# Substitutions in a minibinder against a Leotiomycetes protein-tyrosine-phosphatase

The target is a protein-tyrosine-phosphatase from Leotiomycetes: MSDYSISRPSSPDAFVDTEQDTQDYLTNPFEMAEIFPNIFISSWPTHLPTNITNSLNLTTKDSVGTNGPDGTINHWHAPLKYEGDFSQSLPLILHAITDAVPRIDLSPNPPPHPNAILIYSEDGRNRAAVAVLAYMCTTMDINVVDAFFILKKKKKDISVSGTYLQAIQNHLEPGEKFENVEKEIMRRLTSGFGEVMEKAKADEWMYEAEK

The starting minibinder is: MIIRIYREEDDGELFIVVEILTPDGKFWYFSFRESDSVEEIVRRLRYNIEDDEVLRAAERFVRRFK

Predicted complex (target, then binder):
Amino acid sequence: MSDYSISRPSSPDAFVDTEQDTQDYLTNPFEMAEIFPNIFISSWPTHLPTNITNSLNLTTKDSVGTNGPDGTINHWHAPLKYEGDFSQSLPLILHAITDAVPRIDLSPNPPPHPNAILIYSEDGRNRAAVAVLAYMCTTMDINVVDAFFILKKKKKDISVSGTYLQAIQNHLEPGEKFENVEKEIMRRLTSGFGEVMEKAKADEWMYEAEK
Amino acid sequence: MIIRIYREEDDGELFIVVEILTPDGKFWYFSFRESDSVEEIVRRLRYNIEDDEVLRAAERFVRRFK
Repeated sequence: MSDYSISRPSSPDAFVDTEQDTQDYLTNPFEMAEIFPNIFISSWPTHLPTNITNSLNLTTKDSVGTNGPDGTINHWHAPLKYEGDFSQSLPLILHAITDAVPRIDLSPNPPPHPNAILIYSEDGRNRAAVAVLAYMCTTMDINVVDAFFILKKKKKDISVSGTYLQAIQNHLEPGEKFENVEKEIMRRLTSGFGEVMEKAKADEWMYEAEK
Repeated sequence: MIIRIYREEDDGELFIVVEILTPDGKFWYFSFRESDSVEEIVRRLRYNIEDDEVLRAAERFVRRFK
């Protein structure tokens, strides 16, 4: 059932919304991006493209059931409805991605690879993005903050929640970890291009701290 | 809470970035295209922010910023 509006009951309007309001959230056009060779993220797919051999469904809806030419598409489902679901699903998410693409090949001419995975969520910008971040941290042996900035360069229109980032850091082997992942990201974001634009648009920039 | 909204240019395209950090340590990062309407941006905020106080603040500042 499509009831993701119920999974966001922090607003009375969201709790009592109609099917029409739910459809507004679900009407994002199908958009797919290749983040690394053979690793794709997307919004809810209308179909699985023919080059996809593996899928990872991060929504609470049933997986898109298109089989490949020989009927051997590997479908994985790790529904992420509540904040705590990500930590519990993280081993499955990582296994699903590494089963398809065991390592990231960053060479200019990567060798052919038989598998391609599509990782999808409702809008393809939050849960799908953090799944890729987790995979980056484990396969590239980098901290979650570095992974965030690498991913941001590859897909500019992402949306991420710090709860997911902290869950990734908690899952990693001992290594460089930050006391507060969210604060470190903010520290890095405040010193760059945004500060130049902020000065240029001083009357339009809003910055507020709340106790 | 901290809410920062600014424009970022990348490869000739302009993006609107919204960063949110609450006192209890929750963090949201959004990057929208300059061509996205205010209504589209607000819809994506509502989908991704379940805290009504945070959501209302983000919507107010986005509307003022655009």

All structures and binding changes described here come from computational assessment of predicted interfaces, not from measurement.

## The first helix and its polar neighbours

Y47→E likely makes the binder neither tighter nor looser than the starting design, which remains the template, the best design so far. In the binder's first helix, Y47 rests against target Y25, E122 and D123 and hydrogen bonds to E122 and R127. Glutamate gives up these contacts and approaches the like-charged D123. The pose shifts, however, and new contacts from binder M1 and F15 to target W205 and D157, respectively, may compensate.

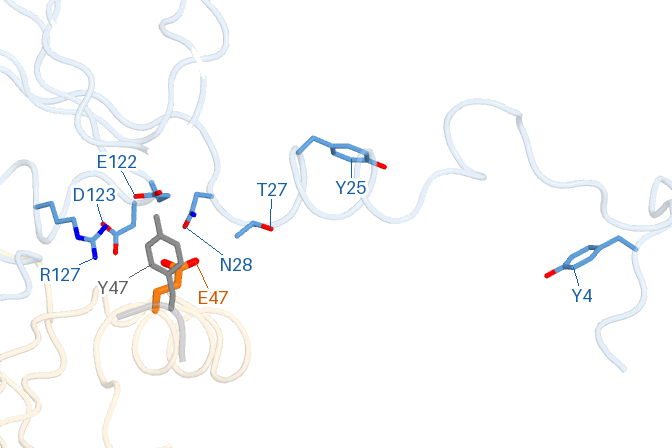
Y47→E near target Y25, E122, D123 and R127, with the old side chain gray, the new one orange and target residues blue. Dashes in these pictures mark polar contacts in a single prediction; the description keeps to bonds found in a majority of the models.

Relative to the template, R44→E + E50→H + E53→R is not predicted to alter the association appreciably, and is set aside. Binder position 44 exchanges one like-charged neighbour, target R125, for another, D123, suggesting that neither charge fully suits this mixed surface. H50 removes an acid near target E83 and meets target F15, while R53 makes no lasting contact.

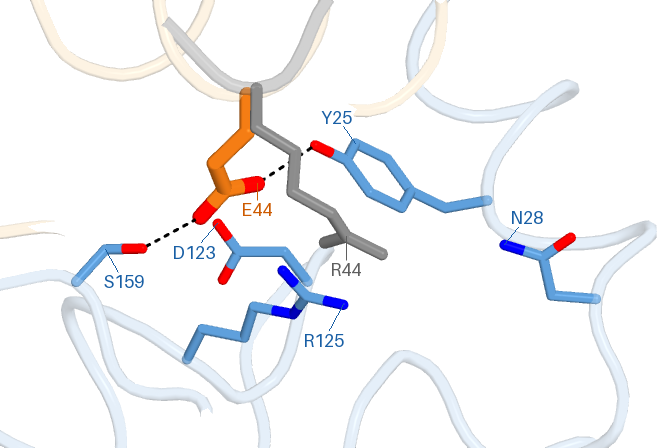
R44→E among target Y25, N28, D123, R125 and S159.

## The sheet and its flanking contacts

With R4→L applied, binding is presumably greatly enhanced, and this mutant becomes the template. Leucine, on the first strand, keeps arginine's contacts with target M186 and T190 and adds Y207 and A209. In the shifted pose, the backbone of binder M1 hydrogen bonds to target W205 and Y207, and binder I2 reaches target V196. A nonpolar side chain probably suits this largely hydrophobic patch because it avoids the cost of burying a charge.

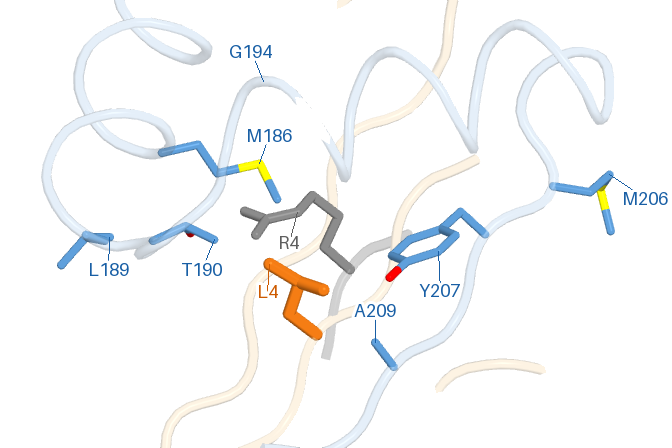
R4→L beside target M186, T190, Y207 and A209.

Next, P23→G + G25→S is examined. Predicted binding is sharply diminished, and no reliable pose emerges. In the template, the loop residue P23 lies against target W205, and G25 only grazes target E182. Proline restricts the backbone and glycine permits unusual angles, so replacing both may disturb the turn into the third strand.

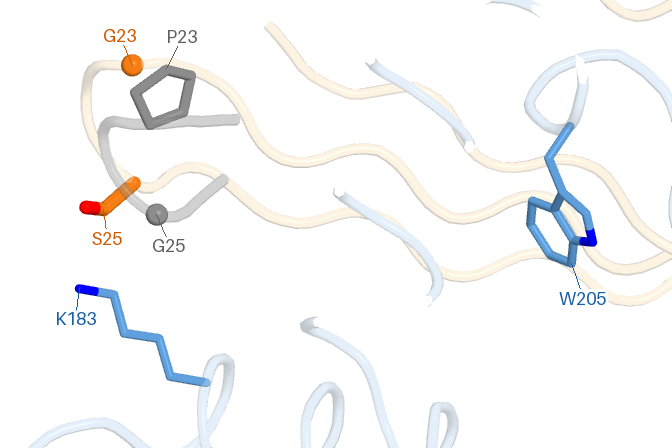
P23→G + G25→S near target K183 and W205.

Y47→I likely makes the binder much looser than the template. Isoleucine contacts target E122 and D123 but cannot form tyrosine's hydrogen bond to R127. The pose also moves, breaking the backbone bonds from binder M1 to target W205 and Y207, so the penalty may reflect this template's rearrangement more than the local chemistry.

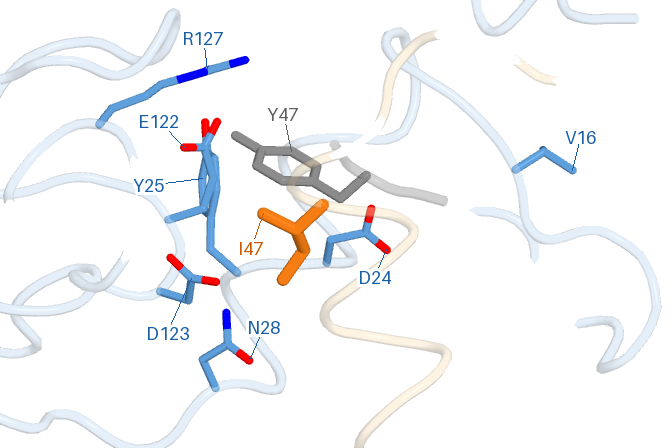
Y47→I with target Y25, E122, D123 and R127.

Relative to the template, W28→D greatly weakens the modelled association. The third-strand tryptophan lies against target S161, whereas the mutant cannot be placed with confidence. Aspartate is small, charged and a poor strand former, and may unsettle the strand that pairs with the target.

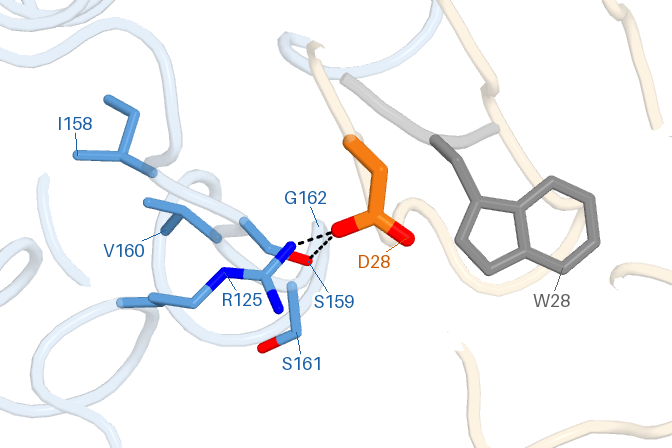
W28→D beside target S159, V160, S161 and G162.

With F27→W applied, binding is presumably much reduced. Binder F27 forms a backbone hydrogen bond with target G162 and sets its ring among L165, E182, I185 and M186. The mutant has no dependable pose to inspect, but the larger ring may be hard to accommodate in this template's arrangement.

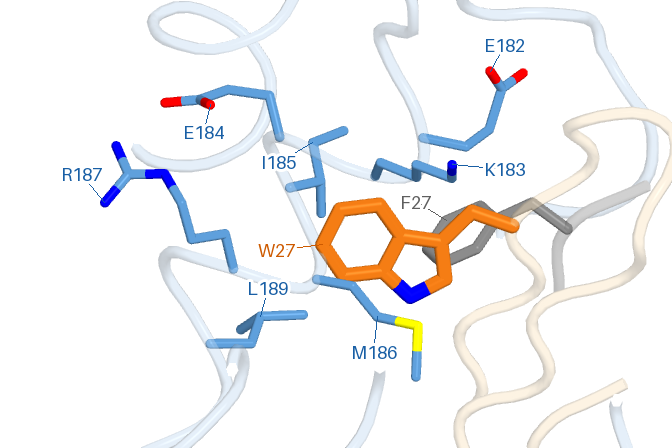
F27→W laid onto the template's pose, near target E182, I185 and M186.

Here Y6→R + E40→R is examined, and computed binding is diminished. On the first strand, R6 touches target K211 as tyrosine does, but brings a positive charge to a lysine. In the first helix, R40 replaces a residue without steady contact and forms a salt bridge to target E31, while also approaching target R125. Repulsion may outweigh the new bridge.

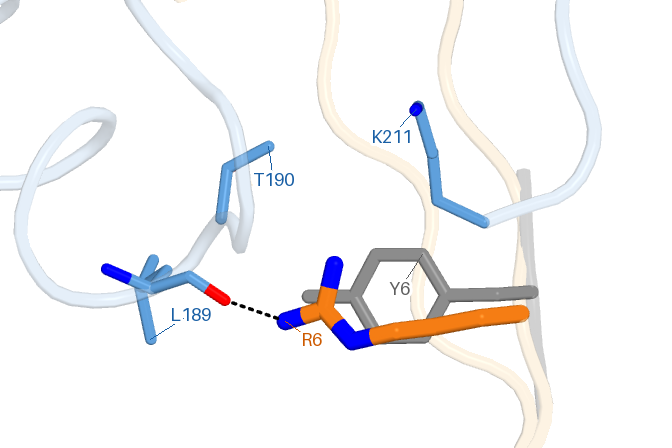
Y6→R near target L189, T190 and K211.

Y29→F + S31→N + R46→M likely yields a far looser binder. F29 keeps the contacts with target F148, K152, I158 and L189, and both substituted strand residues retain their backbone bonds, although N31 leans on target K156 instead of D157. Position 46 has no steady partner in either design. These small local changes explain little, but weaker anchoring of binder M1 and I2 around target V196, W205 and Y207 may contribute.

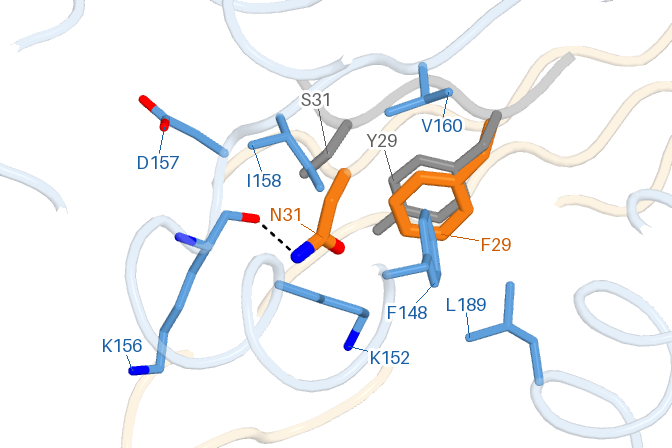
Y29→F + S31→N with target F148, K152, K156, D157 and I158.

Relative to the template, I2→A + F27→W + N48→D is predicted to weaken the association severely, leaving the pose unresolved. Alanine shortens a side chain that reaches target M186, V196, A200, W205 and Y207, and aspartate puts a charge where asparagine hydrogen bonds to target N126. Since F27→W alone is already costly on this template, the roles of the other two are unclear.

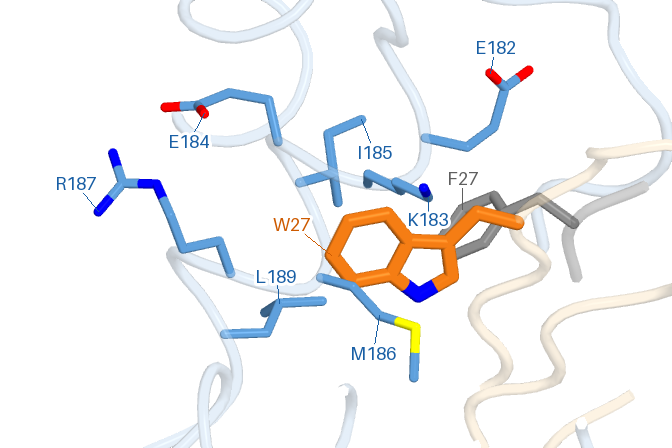
F27→W from the triple mutant, laid onto the template's pose near target E182, I185 and M186.

## The helices and the charged rim

With R46→M applied alone, binding is presumably reduced. Neither side chain at this helix position holds a steady target contact, yet the adjacent binder Y47 loses its hydrogen bond to target R127. The effect appears to be indirect.

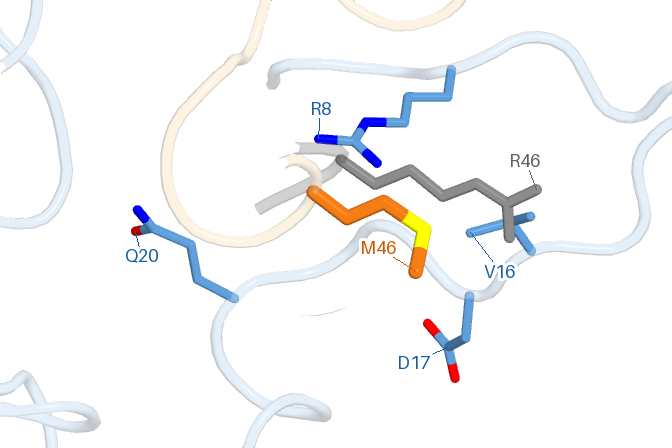
R46→M with target R8, V16, D17 and Q20.

When L21→Y + R44→L is examined, predicted binding falls steeply and the binder's placement becomes uncertain. On the second strand, L21 fits against target K183, M186 and W205, while binder R44 hydrogen bonds to target S159 and the D157 backbone. Tyrosine may crowd the first site, and leucine cannot supply the polar bonds at the second, but these effects cannot be separated.

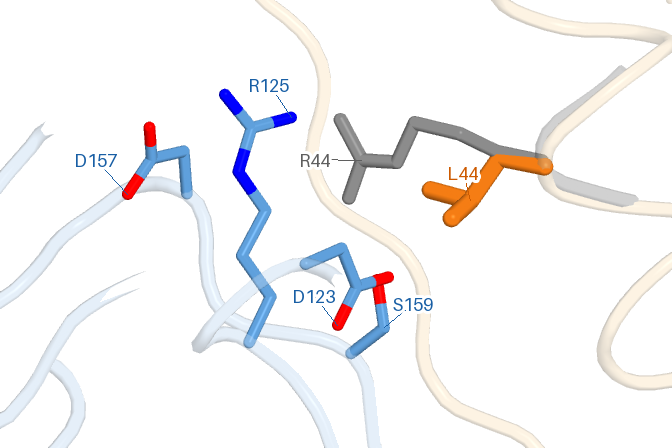
R44→L laid onto the template's pose, near target D123, R125, D157 and S159.

E8→D + R60→N likely makes the binder far looser, with no trustworthy pose. Both original residues form salt bridges, E8 from the first strand to target K152 and R60 from the second helix to target E208. Shortening the acid and neutralising the base could compromise either pairing.

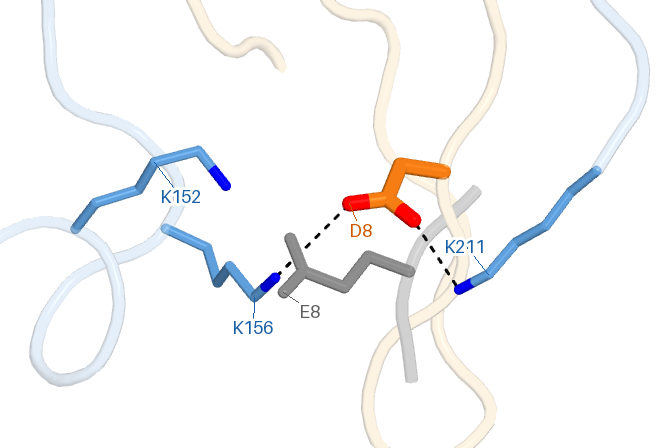
E8→D near target K152, K156 and K211.

## The amino terminus and the hydrophobic face

Relative to the template, M1→V weakens the predicted association. Valine still touches target W205, but methionine's backbone bonds to W205 and Y207 disappear as the pose shifts, as does the bond from binder I3 to target A209. Poorer backbone pairing with the target's carboxy-terminal segment is a plausible cause.

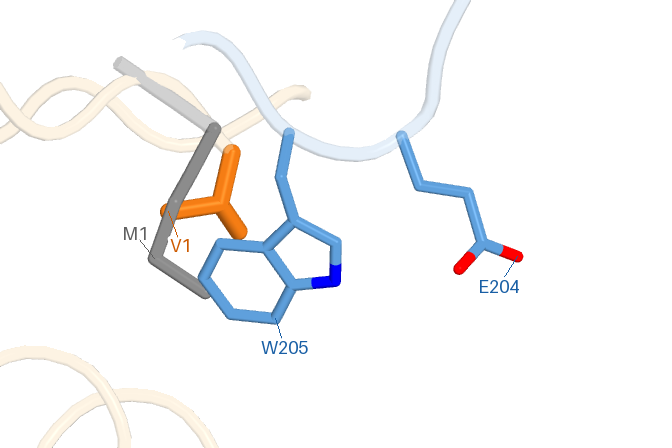
M1→V beside target E204 and W205.

With I2→K + E19→L applied, binding is presumably enhanced, and both substitutions join L4 in the template. Lysine leaves most of isoleucine's hydrophobic partners to lie along target K201 and W205. On the second strand, L19 loses glutamate's hydrogen bond to target T190 but stays against M186 and L189, where removing a charge may help. The shifted pose sacrifices some amino-terminal backbone bonds, while binder Y6 meets target F193 and binder D36 forms a salt bridge with target R125. Neither substitution can be credited alone.

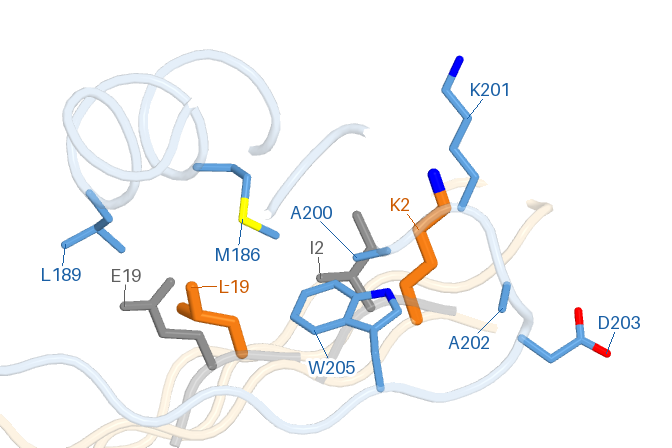
I2→K + E19→L with target M186, L189, K201 and W205.

Here V17→E + F27→W + Y47→I is examined. Modelled binding is enhanced, and the mutant becomes the template. Whereas V17 has no steady contact, E17 reaches from the second strand to form a salt bridge with target K152, which also gains a hydrogen bond to binder Y29. W27 keeps the backbone bond to target G162, leaves M186 and adds V160, L165 and V181. I47 retains contact with target E122 and D123 but loses Y25 and R127.

Both F27→W and Y47→I are strongly unfavorable alone on the earlier template. The new salt bridge, the substitutions at binder positions 2 and 19, or the altered pose may explain why they are accommodated here.

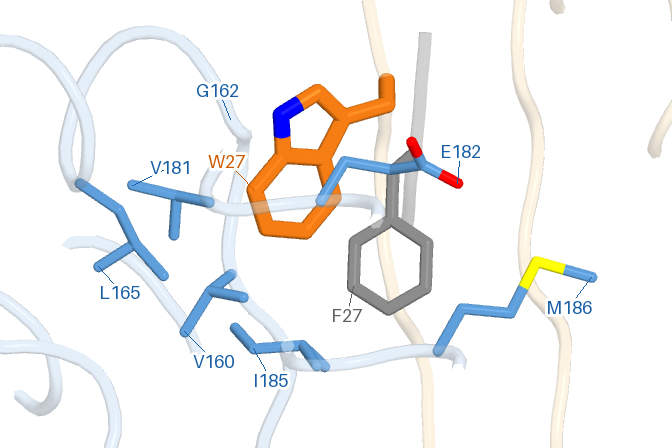
F27→W among target V160, G162, L165, V181, E182 and I185.

F61→Y likely leaves the binder neither tighter nor looser, and the template is unchanged. In the second helix, tyrosine reaches target E208 and A209, where phenylalanine has no persistent partner. These added contacts seem to contribute little.

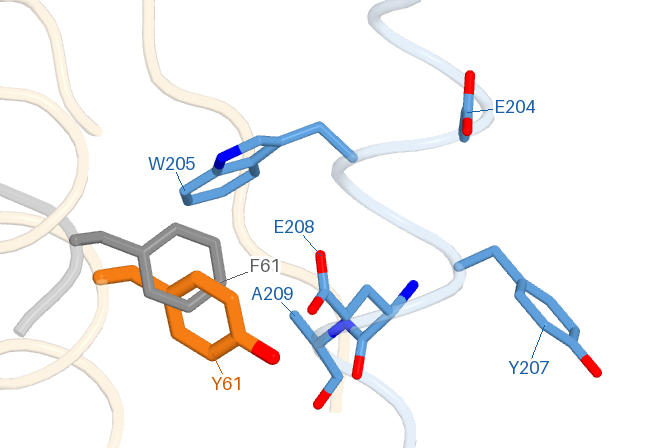
F61→Y near target Y207, E208 and A209.

Relative to the template, W27→T is expected to weaken the association. Threonine preserves the backbone bond to target G162 and touches E182 and M186, but no longer reaches V160, L165, V181 or I185. The small polar side chain probably leaves this hydrophobic pocket underfilled.

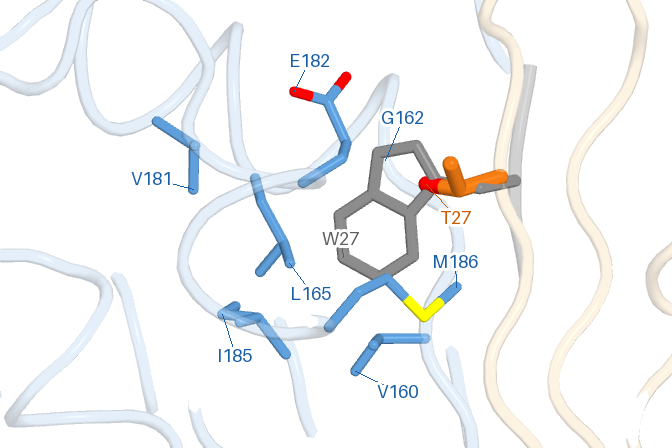
W27→T with target V160, G162, L165, V181, I185 and M186.

## The interface as a whole

The best design overall, predicted to bind far better than the start, carries I2→K + R4→L + V17→E + E19→L + F27→W + Y47→I: MKILIYREEDDGELFIEVLILTPDGKWWYFSFRESDSVEEIVRRLRINIEDDEVLRAAERFVRRFK

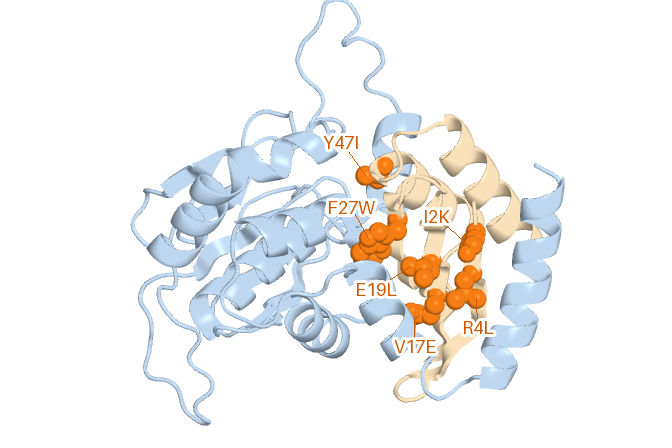
The final complex, with the target pale blue, the binder pale orange and side chains that differ from the start as orange spheres.

The predictions favor a binder whose third strand pairs with the target backbone, joining binder positions 27, 29 and 31 to target G162, V160 and I158. Position 27 prefers an aromatic ring, although tryptophan is favorable only in the later sequence context. Binder W28 covers target S161, and binder Y29 lies against target F148, K152 and L189. On the neighbouring strands the favored side chains are aliphatic, with leucine at position 4 giving the clearest single gain and leucines at 19 and 21 facing target M186 and E182.

Around this core, the favored design places an acid at binder position 17 opposite target K152, and keeps hydrogen-bonding residues at binder positions 44 and 48 near target D123, R125 and N126. The preference at binder position 47 depends on context. The predictions argue against returning arginine to position 4, putting small polar residues at 27 or 28, replacing the turn's proline and glycine together, or altering E8 and R60 together. They also caution against assuming that a binder residue without target contacts, such as R46, is free to change.